# Mutational analysis of a nanobody against a flavodoxin-like protein

The starting design is a nanobody of 120 residues, modelled against one face of a flavodoxin-like domain-containing protein from Bacillota. All structures are computed, and every change in binding reflects how a structure prediction rates the interface, not a measurement.

Target sequence: MRVLIMHSGEGKIADLAQSLQRSFEKEGSRADLVSAAEGSTPISSAPYDLVCLLSSFSGLFKPKVPVEIDNILKRCTRLEGKKGAAFVPAKLGSTKALRLLMSLMERQGMIVDYFSTLSSPADAQSAAQRLASTAR

Starting nanobody: QVQLQESGGGLVQPGGSLRLSCAASGSIFSIMSSGWYRQTPGNQRELVATINFDGIIIYADSLKGRFTISRENAENTVYLQMNSLKPEDTAIYYCKYLLLVEGGIALGYWGQGTQVTVSS

Predicted complex (target, then binder):
Amino acid sequence: MRVLIMHSGEGKIADLAQSLQRSFEKEGSRADLVSAAEGSTPISSAPYDLVCLLSSFSGLFKPKVPVEIDNILKRCTRLEGKKGAAFVPAKLGSTKALRLLMSLMERQGMIVDYFSTLSSPADAQSAAQRLASTAR
Amino acid sequence: QVQLQESGGGLVQPGGSLRLSCAASGSIFSIMSSGWYRQTPGNQRELVATINFDGIIIYADSLKGRFTISRENAENTVYLQMNSLKPEDTAIYYCKYLLLVEGGIALGYWGQGTQVTVSS
């Protein structure tokens, strides 16, 4: 499976994204990382079987994600019909943040059928194992 | 435990209509999306339609215009209205709920499947 991991770029988020990349590679997949905080180069999703979006968020009742998350979704082409997975840190408000992330991805036409909070490398490994098993 | 109750399948003539329904009950923390997939023998399940908690709908391109997904939030029920049915629509139709469960994990739950047969 070929996986694209896009993330909001903050230190802990970048570390979790690297853990997720490593976890997919342990499951026999190839995973590429892209920071939303860097670059303006267009990204094609066409080579990938799965696009993961991992974002920080702020706010409790009306969560917000970094504007870079909106921007990277606009930079990314061929998202219509692409399988997606959404991730946020485990903290208060994460359910509404996951819903926000799902809606942002689905507005691009993505089929988002996996969500999880991540707070550790173990969480990333569990997510990668589940996503790798459902890809078959 | 989550239980899914599918209904509405059967035999229909070309050009006919069917309405599928799928009700979810049990230990539900949050419904993130619900929808329908279909499968013919020897093939993978393919998307038909999904509707998320916000009302965003996705259809498979080939089915747009003939099939309509809707939901009833009070009963946790999703519907698929299938019009202008053709023999190539013959398949087992599965409902799927994507639920956020305790622990912050989204799990997919599948119905048992209902046969739709469009006779020539």

Numbering runs sequentially along each chain rather than following an antibody scheme, and residues are the nanobody's unless assigned to the target.

CDR1 and CDR2 lie against a target helix bearing Arg99, Met102, Ser103 and Glu106. CDR3 follows a neighboring strand, where Gly104 and Ala106 form backbone hydrogen bonds with target Thr117 and Phe115, respectively. Nearby, Lys96 makes a salt bridge with target Asp113. Each mutant is compared with the parent sequence, the best design up to that point.

## 1. Leu98Arg

Leu98Arg comes out far behind in the prediction. The CDR3 leucine rests against target Asp113 and Phe115, whereas the mutant cannot be placed with confidence. Although arginine could in principle pair with the aspartate, a long, charged side chain probably fits poorly beside the aromatic ring.

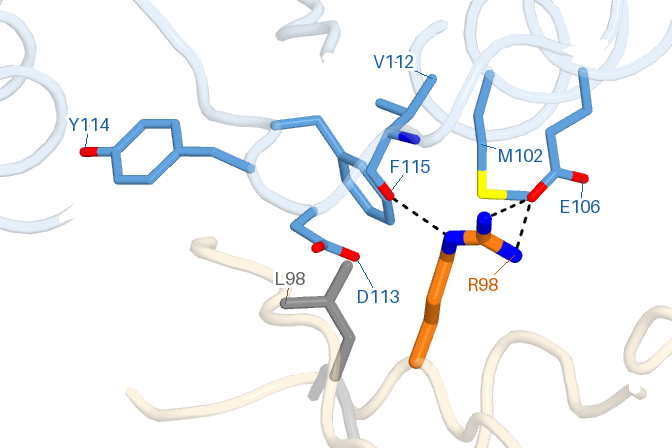
Leu98Arg near target Asp113 and Phe115, with the old side chain gray, the new one orange and target residues blue. Only one of the repeated predictions is pictured each time, with dashes for its possible hydrogen bonds; the description keeps to bonds found in a majority of the models.

## 2. Gly104Tyr

Gly104Tyr ranks about level with the parent sequence, which is kept. The CDR3 backbone hydrogen bond to target Thr117 gives way to a glancing contact with target Arg130. The position evidently has room for a large side chain, but tyrosine brings no net benefit.

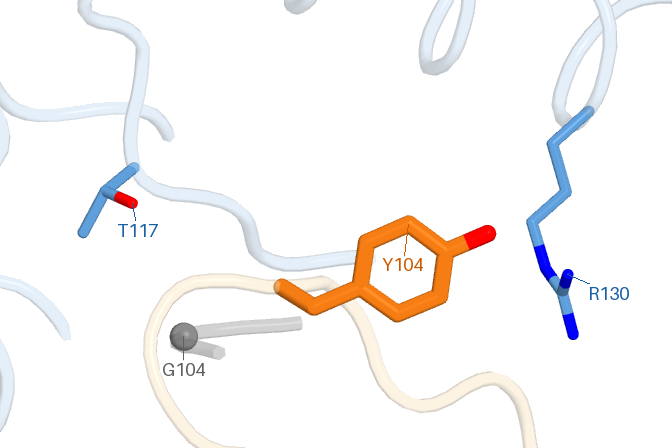
Gly104Tyr with target Thr117 and Arg130.

## 3. Ser33Pro

Ser33Pro is disfavored by the calculation. This CDR1 serine only grazes target Met102, yet replacing it leaves the binding mode uncertain. Proline restricts the backbone and removes an amide hydrogen, so it may disturb the shape of the loop.

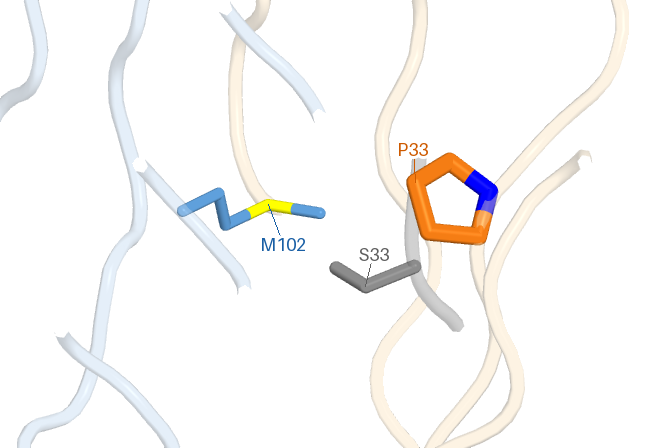
Ser33Pro beside target Met102.

## 4. Leu100Phe

Leu100Phe is predicted to improve binding and becomes the parent sequence. Both side chains lie against target Thr95, early in the helix. Since the partner is unchanged, the contacts do not settle the cause, though the broader ring may cover this surface better.

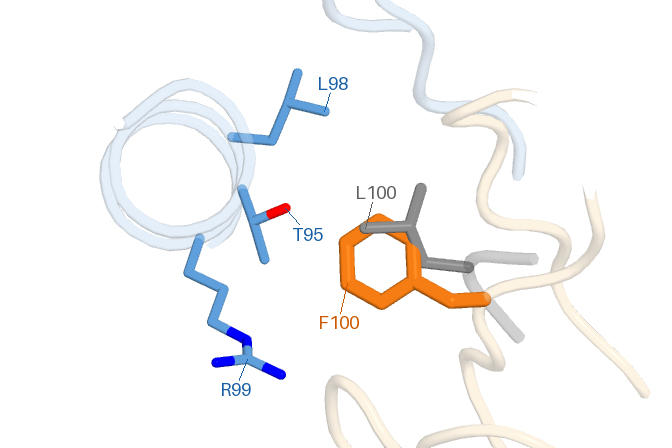
Leu100Phe with target Thr95, Leu98 and Arg99.

## 5. Met32Glu

Met32Glu ranks better and is carried forward alongside Phe100. The CDR1 methionine sits against target Leu98, Arg99, Met102 and Phe115. Glutamate keeps the Phe115 contact and forms a salt bridge with Arg99, while Asn52 gains a hydrogen bond to target Ser103. Matching the arginine's charge appears to outweigh the lost hydrophobic packing.

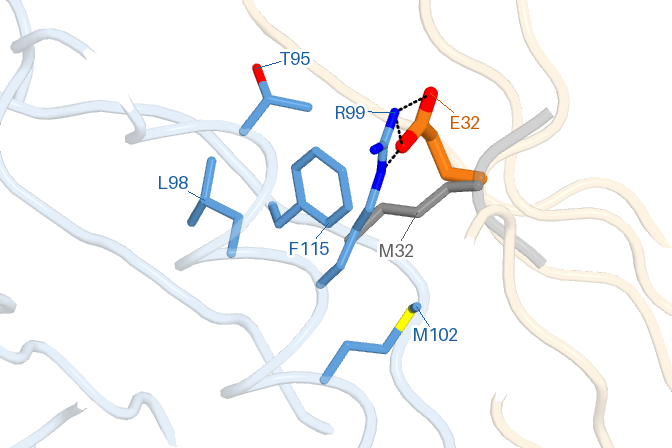
Met32Glu among target Leu98, Arg99, Met102 and Phe115.

## 6. Ser30Ala

With Ser30Ala, the design comes out behind in the prediction. The CDR1 serine brushes target Arg99, while alanine has no lasting contact. Elsewhere, the hydrogen bond from Asn52 to target Ser103 disappears, and framework Glu46 approaches the like-charged target Glu80. The hydroxyl may help position the nanobody despite touching little itself.

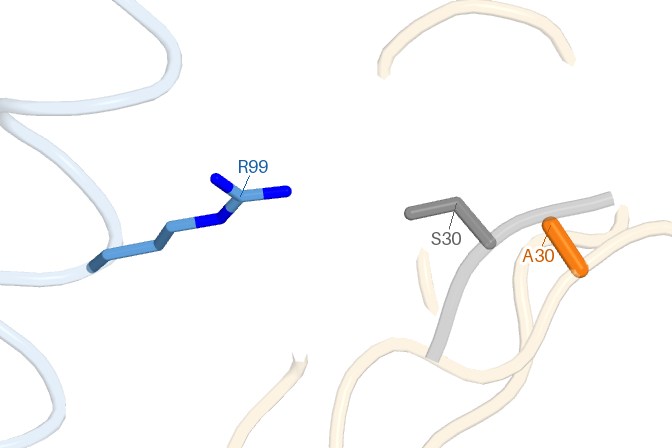
Ser30Ala near target Arg99.

## 7. Asp54Tyr

Asp54Tyr leaves predicted binding essentially unchanged and is not adopted. In CDR2, the salt bridge to target Arg99 is exchanged for a hydrogen bond and packing against the same arginine. These may roughly make up for the missing charge and for the contacts that Asn52 and Ile58 lose with target Ser103.

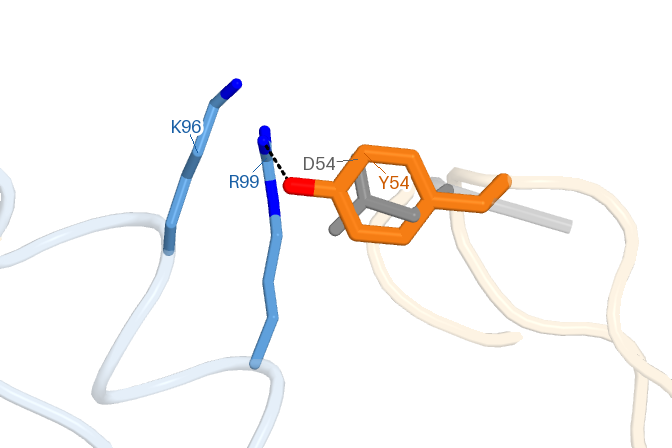
Asp54Tyr with target Lys96 and Arg99.

## 8. Gly108Arg

The calculation strongly disfavors Gly108Arg. In the parent sequence, this CDR3 glycine makes a backbone hydrogen bond with target Asp113, but the mutant has no reliable placement. The close approach of the backbones may leave no room for arginine, however attractive the nearby acid.

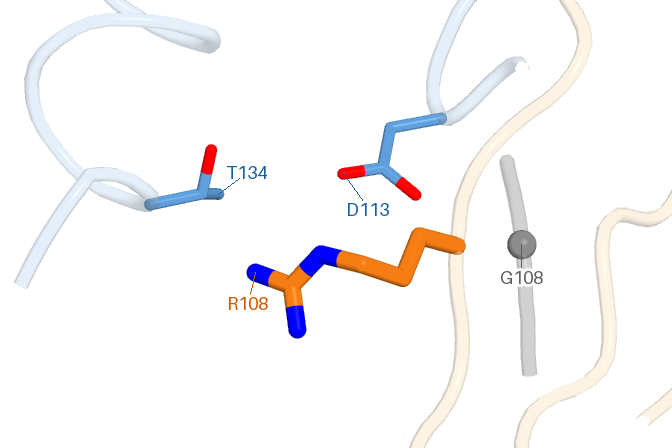
Gly108Arg with target Asp113 and Thr134.

## 9. Ala106Tyr

Ala106Tyr ranks far worse. Like alanine, tyrosine keeps both the backbone hydrogen bond and the packing with target Phe115. The losses lie on the helix, where Ser33, Thr50 and Asn52 give up contacts with target Met102, Glu106 and Ser103, respectively. Accommodating the ring in CDR3 may shift the rest of the nanobody.

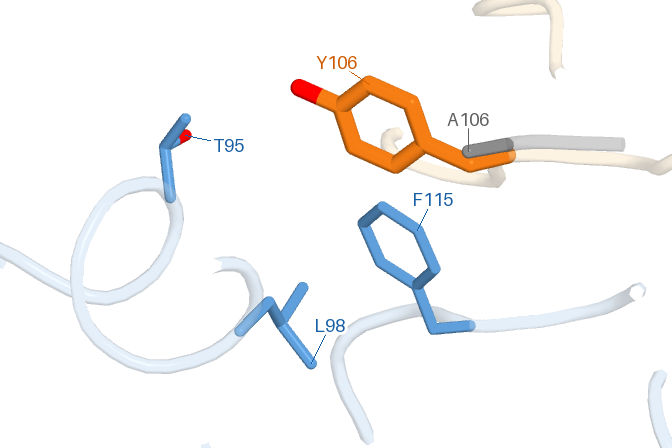
Ala106Tyr with target Thr95, Leu98 and Phe115.

## 10. Ser33Trp

Ser33Trp is predicted to impair binding severely. Tryptophan extends beyond the serine's contact with target Met102 to reach Ser103 and Glu106, hydrogen-bonding to the latter. New framework contacts also form, but Thr50 loses its packing on target Glu106 and Asn52 its bond to target Ser103. The bulky indole seems to displace its CDR2 neighbors.

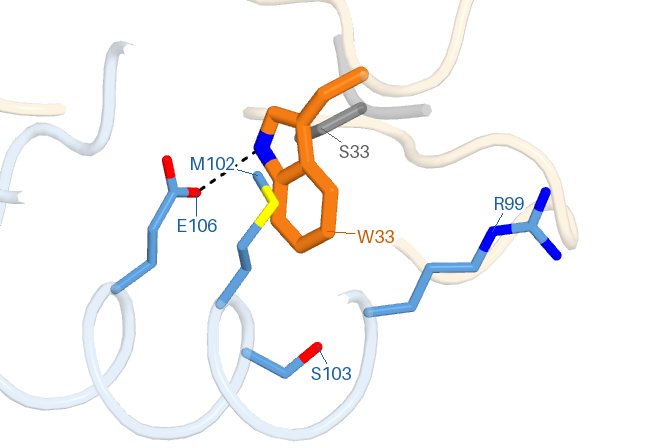
Ser33Trp against target Met102, Ser103 and Glu106.

## 11. Asp54Thr

Asp54Thr falls far behind in the prediction. The salt bridge to target Arg99 is lost with nothing in its place, and Thr50, Asn52 and Ile58 also lose contacts with the helix. Given that tyrosine is tolerated here, what matters is probably engaging the arginine, whether by charge or by reach.

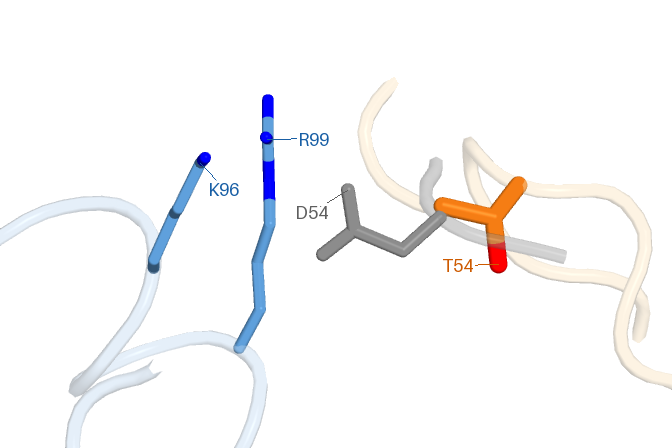
Asp54Thr near target Lys96 and Arg99.

## 12. Thr50Asn

Thr50Asn ranks worse than the parent sequence. Asparagine preserves this CDR2 position's hydrogen bond to target Glu106 but not its packing, and the salt bridge between Asp54 and target Arg99 is lost as well. Threonine's branched shape may provide a fit that polarity alone cannot.

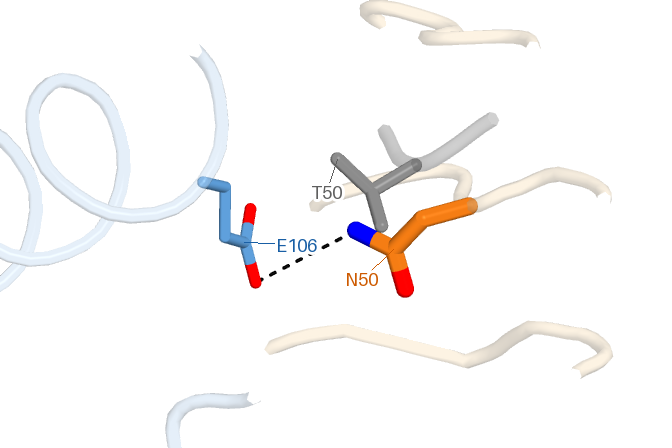
Thr50Asn beside target Glu106.

## 13. Ser33Arg

Ser33Arg is heavily disfavored by the calculation. Arginine retains contact with target Met102 and adds a salt bridge to target Glu106, but Thr50, Asn52 and Asp54 all lose interactions with the helix. Together with the proline and tryptophan results, this suggests that position 33 needs a small residue with an unconstrained backbone.

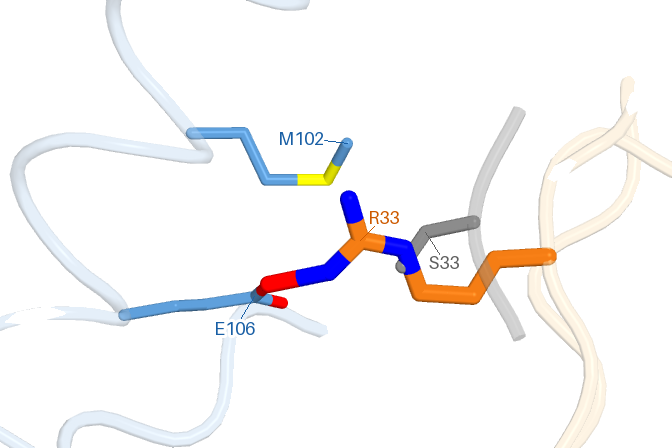
Ser33Arg with target Met102 and Glu106.

## 14. Gly104Leu

Gly104Leu comes out ahead in the prediction and joins Glu32 and Phe100 in the parent sequence. Both glycine and leucine only skim target Phe115, Ser116 and Thr117, so the contacts leave the gain unexplained. Because tyrosine makes no difference here, added bulk alone is unlikely to be the reason.

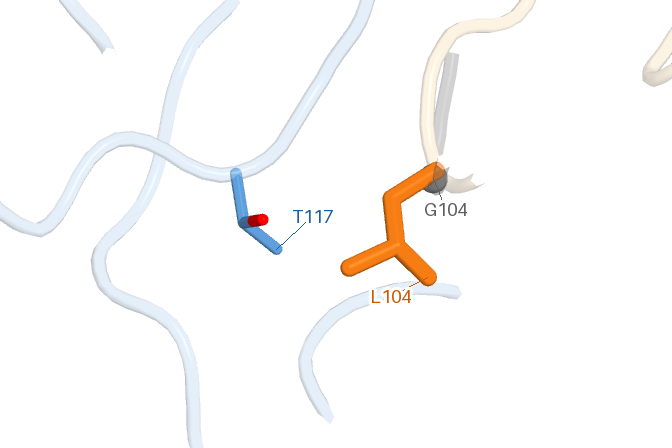
Gly104Leu beside target Thr117.

## 15. Asn52Ile

Asn52Ile is predicted to impair binding. Isoleucine presses against target Arg99, Met102 and Ser103, which the CDR2 asparagine touches only lightly. Around target Glu106, Leu47 and Thr50 lose their contacts while Tyr37 and Lys96 gain new ones. The branched hydrophobic side chain may push the helix into a less suitable arrangement.

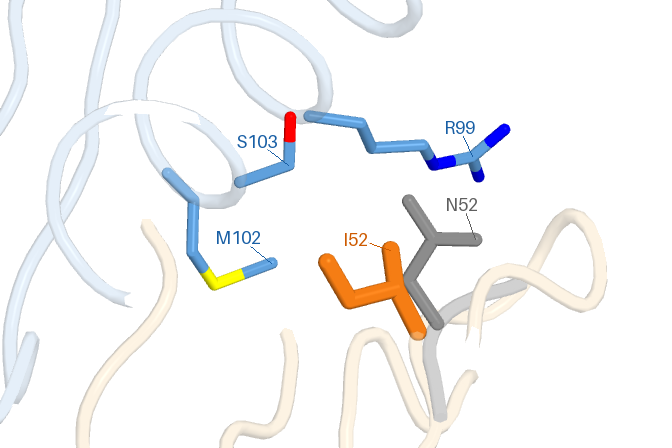
Asn52Ile against target Arg99, Met102 and Ser103.

## 16. Glu32Tyr

Glu32Tyr ranks much worse. Tyrosine lies against target Arg99, Met102 and Phe115 and hydrogen-bonds to the Arg99 backbone, but the salt bridge is gone. As both methionine and tyrosine trail glutamate, negative charge appears more useful here than extra packing.

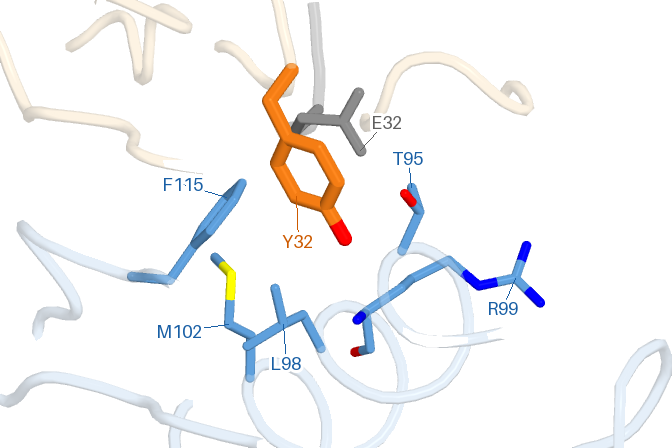
Glu32Tyr among target Arg99, Met102 and Phe115.

## 17. Phe53Ala

Phe53Ala is favored by the calculation and is retained. Removing the CDR2 ring leaves only a faint contact with target Arg99, but Glu32 and Asp54 now pack against that arginine, and Leu104 settles on target Thr117. The smaller residue plausibly lets the acidic side chains close around their partner.

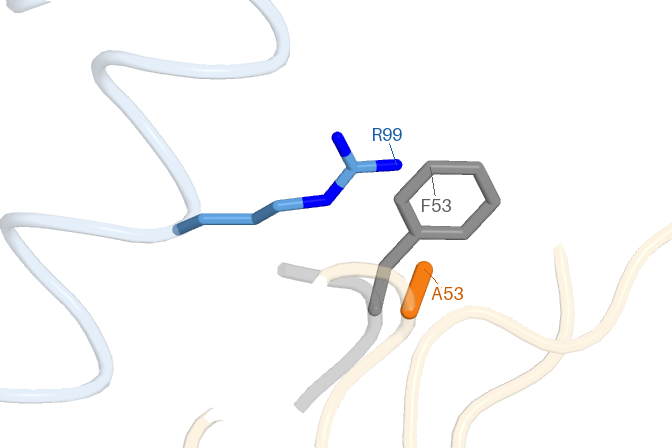
Phe53Ala beside target Arg99.

## The final design

The best design, Met32Glu + Phe53Ala + Leu100Phe + Gly104Leu, ranks far better than the start and has a confidently predicted interface.

Final nanobody: QVQLQESGGGLVQPGGSLRLSCAASGSIFSIESSGWYRQTPGNQRELVATINADGIIIYADSLKGRFTISRENAENTVYLQMNSLKPEDTAIYYCKYLLFVEGLIALGYWGQGTQVTVSS

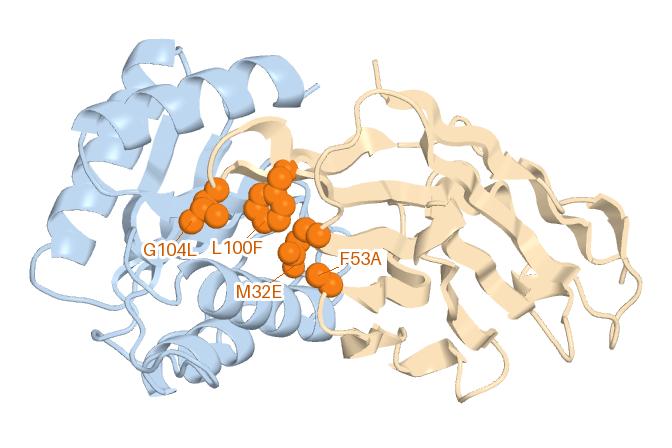
The final complex, with the target pale blue, the nanobody pale orange and side chains that differ from the start as orange spheres.

## What the target wants from a binder

On the helix, the predictions favor acidic side chains around target Arg99. Glu32 and Asp54 supply them, the latter also pairing with target Lys96, and a small residue suits position 53 beside them. Thr50 offers both a hydrogen bond and packing to target Glu106, with Leu47 and Ile58 alongside. Serines at 30 and 33 and asparagine at 52 outrank the replacements tried.

Along the strand, the calculation favors small Ala106 and Gly108, whose backbones bond to target Phe115 and Asp113. Hydrophobic Leu98 and Phe100 cover target Phe115, and Leu104 meets target Thr117. The final model also includes salt bridges from Lys96 to target Asp113 and from Glu102 to target Arg130, and framework packing on target Ile111, none tested directly.

The predictions disfavor arginine at 98 or 108, tyrosine at 32 or 106, bulk or proline at 33, and a residue at 54 that fails to engage target Arg99. In these models, extra contacts at the mutated position often fail to make up for those lost by its neighbors.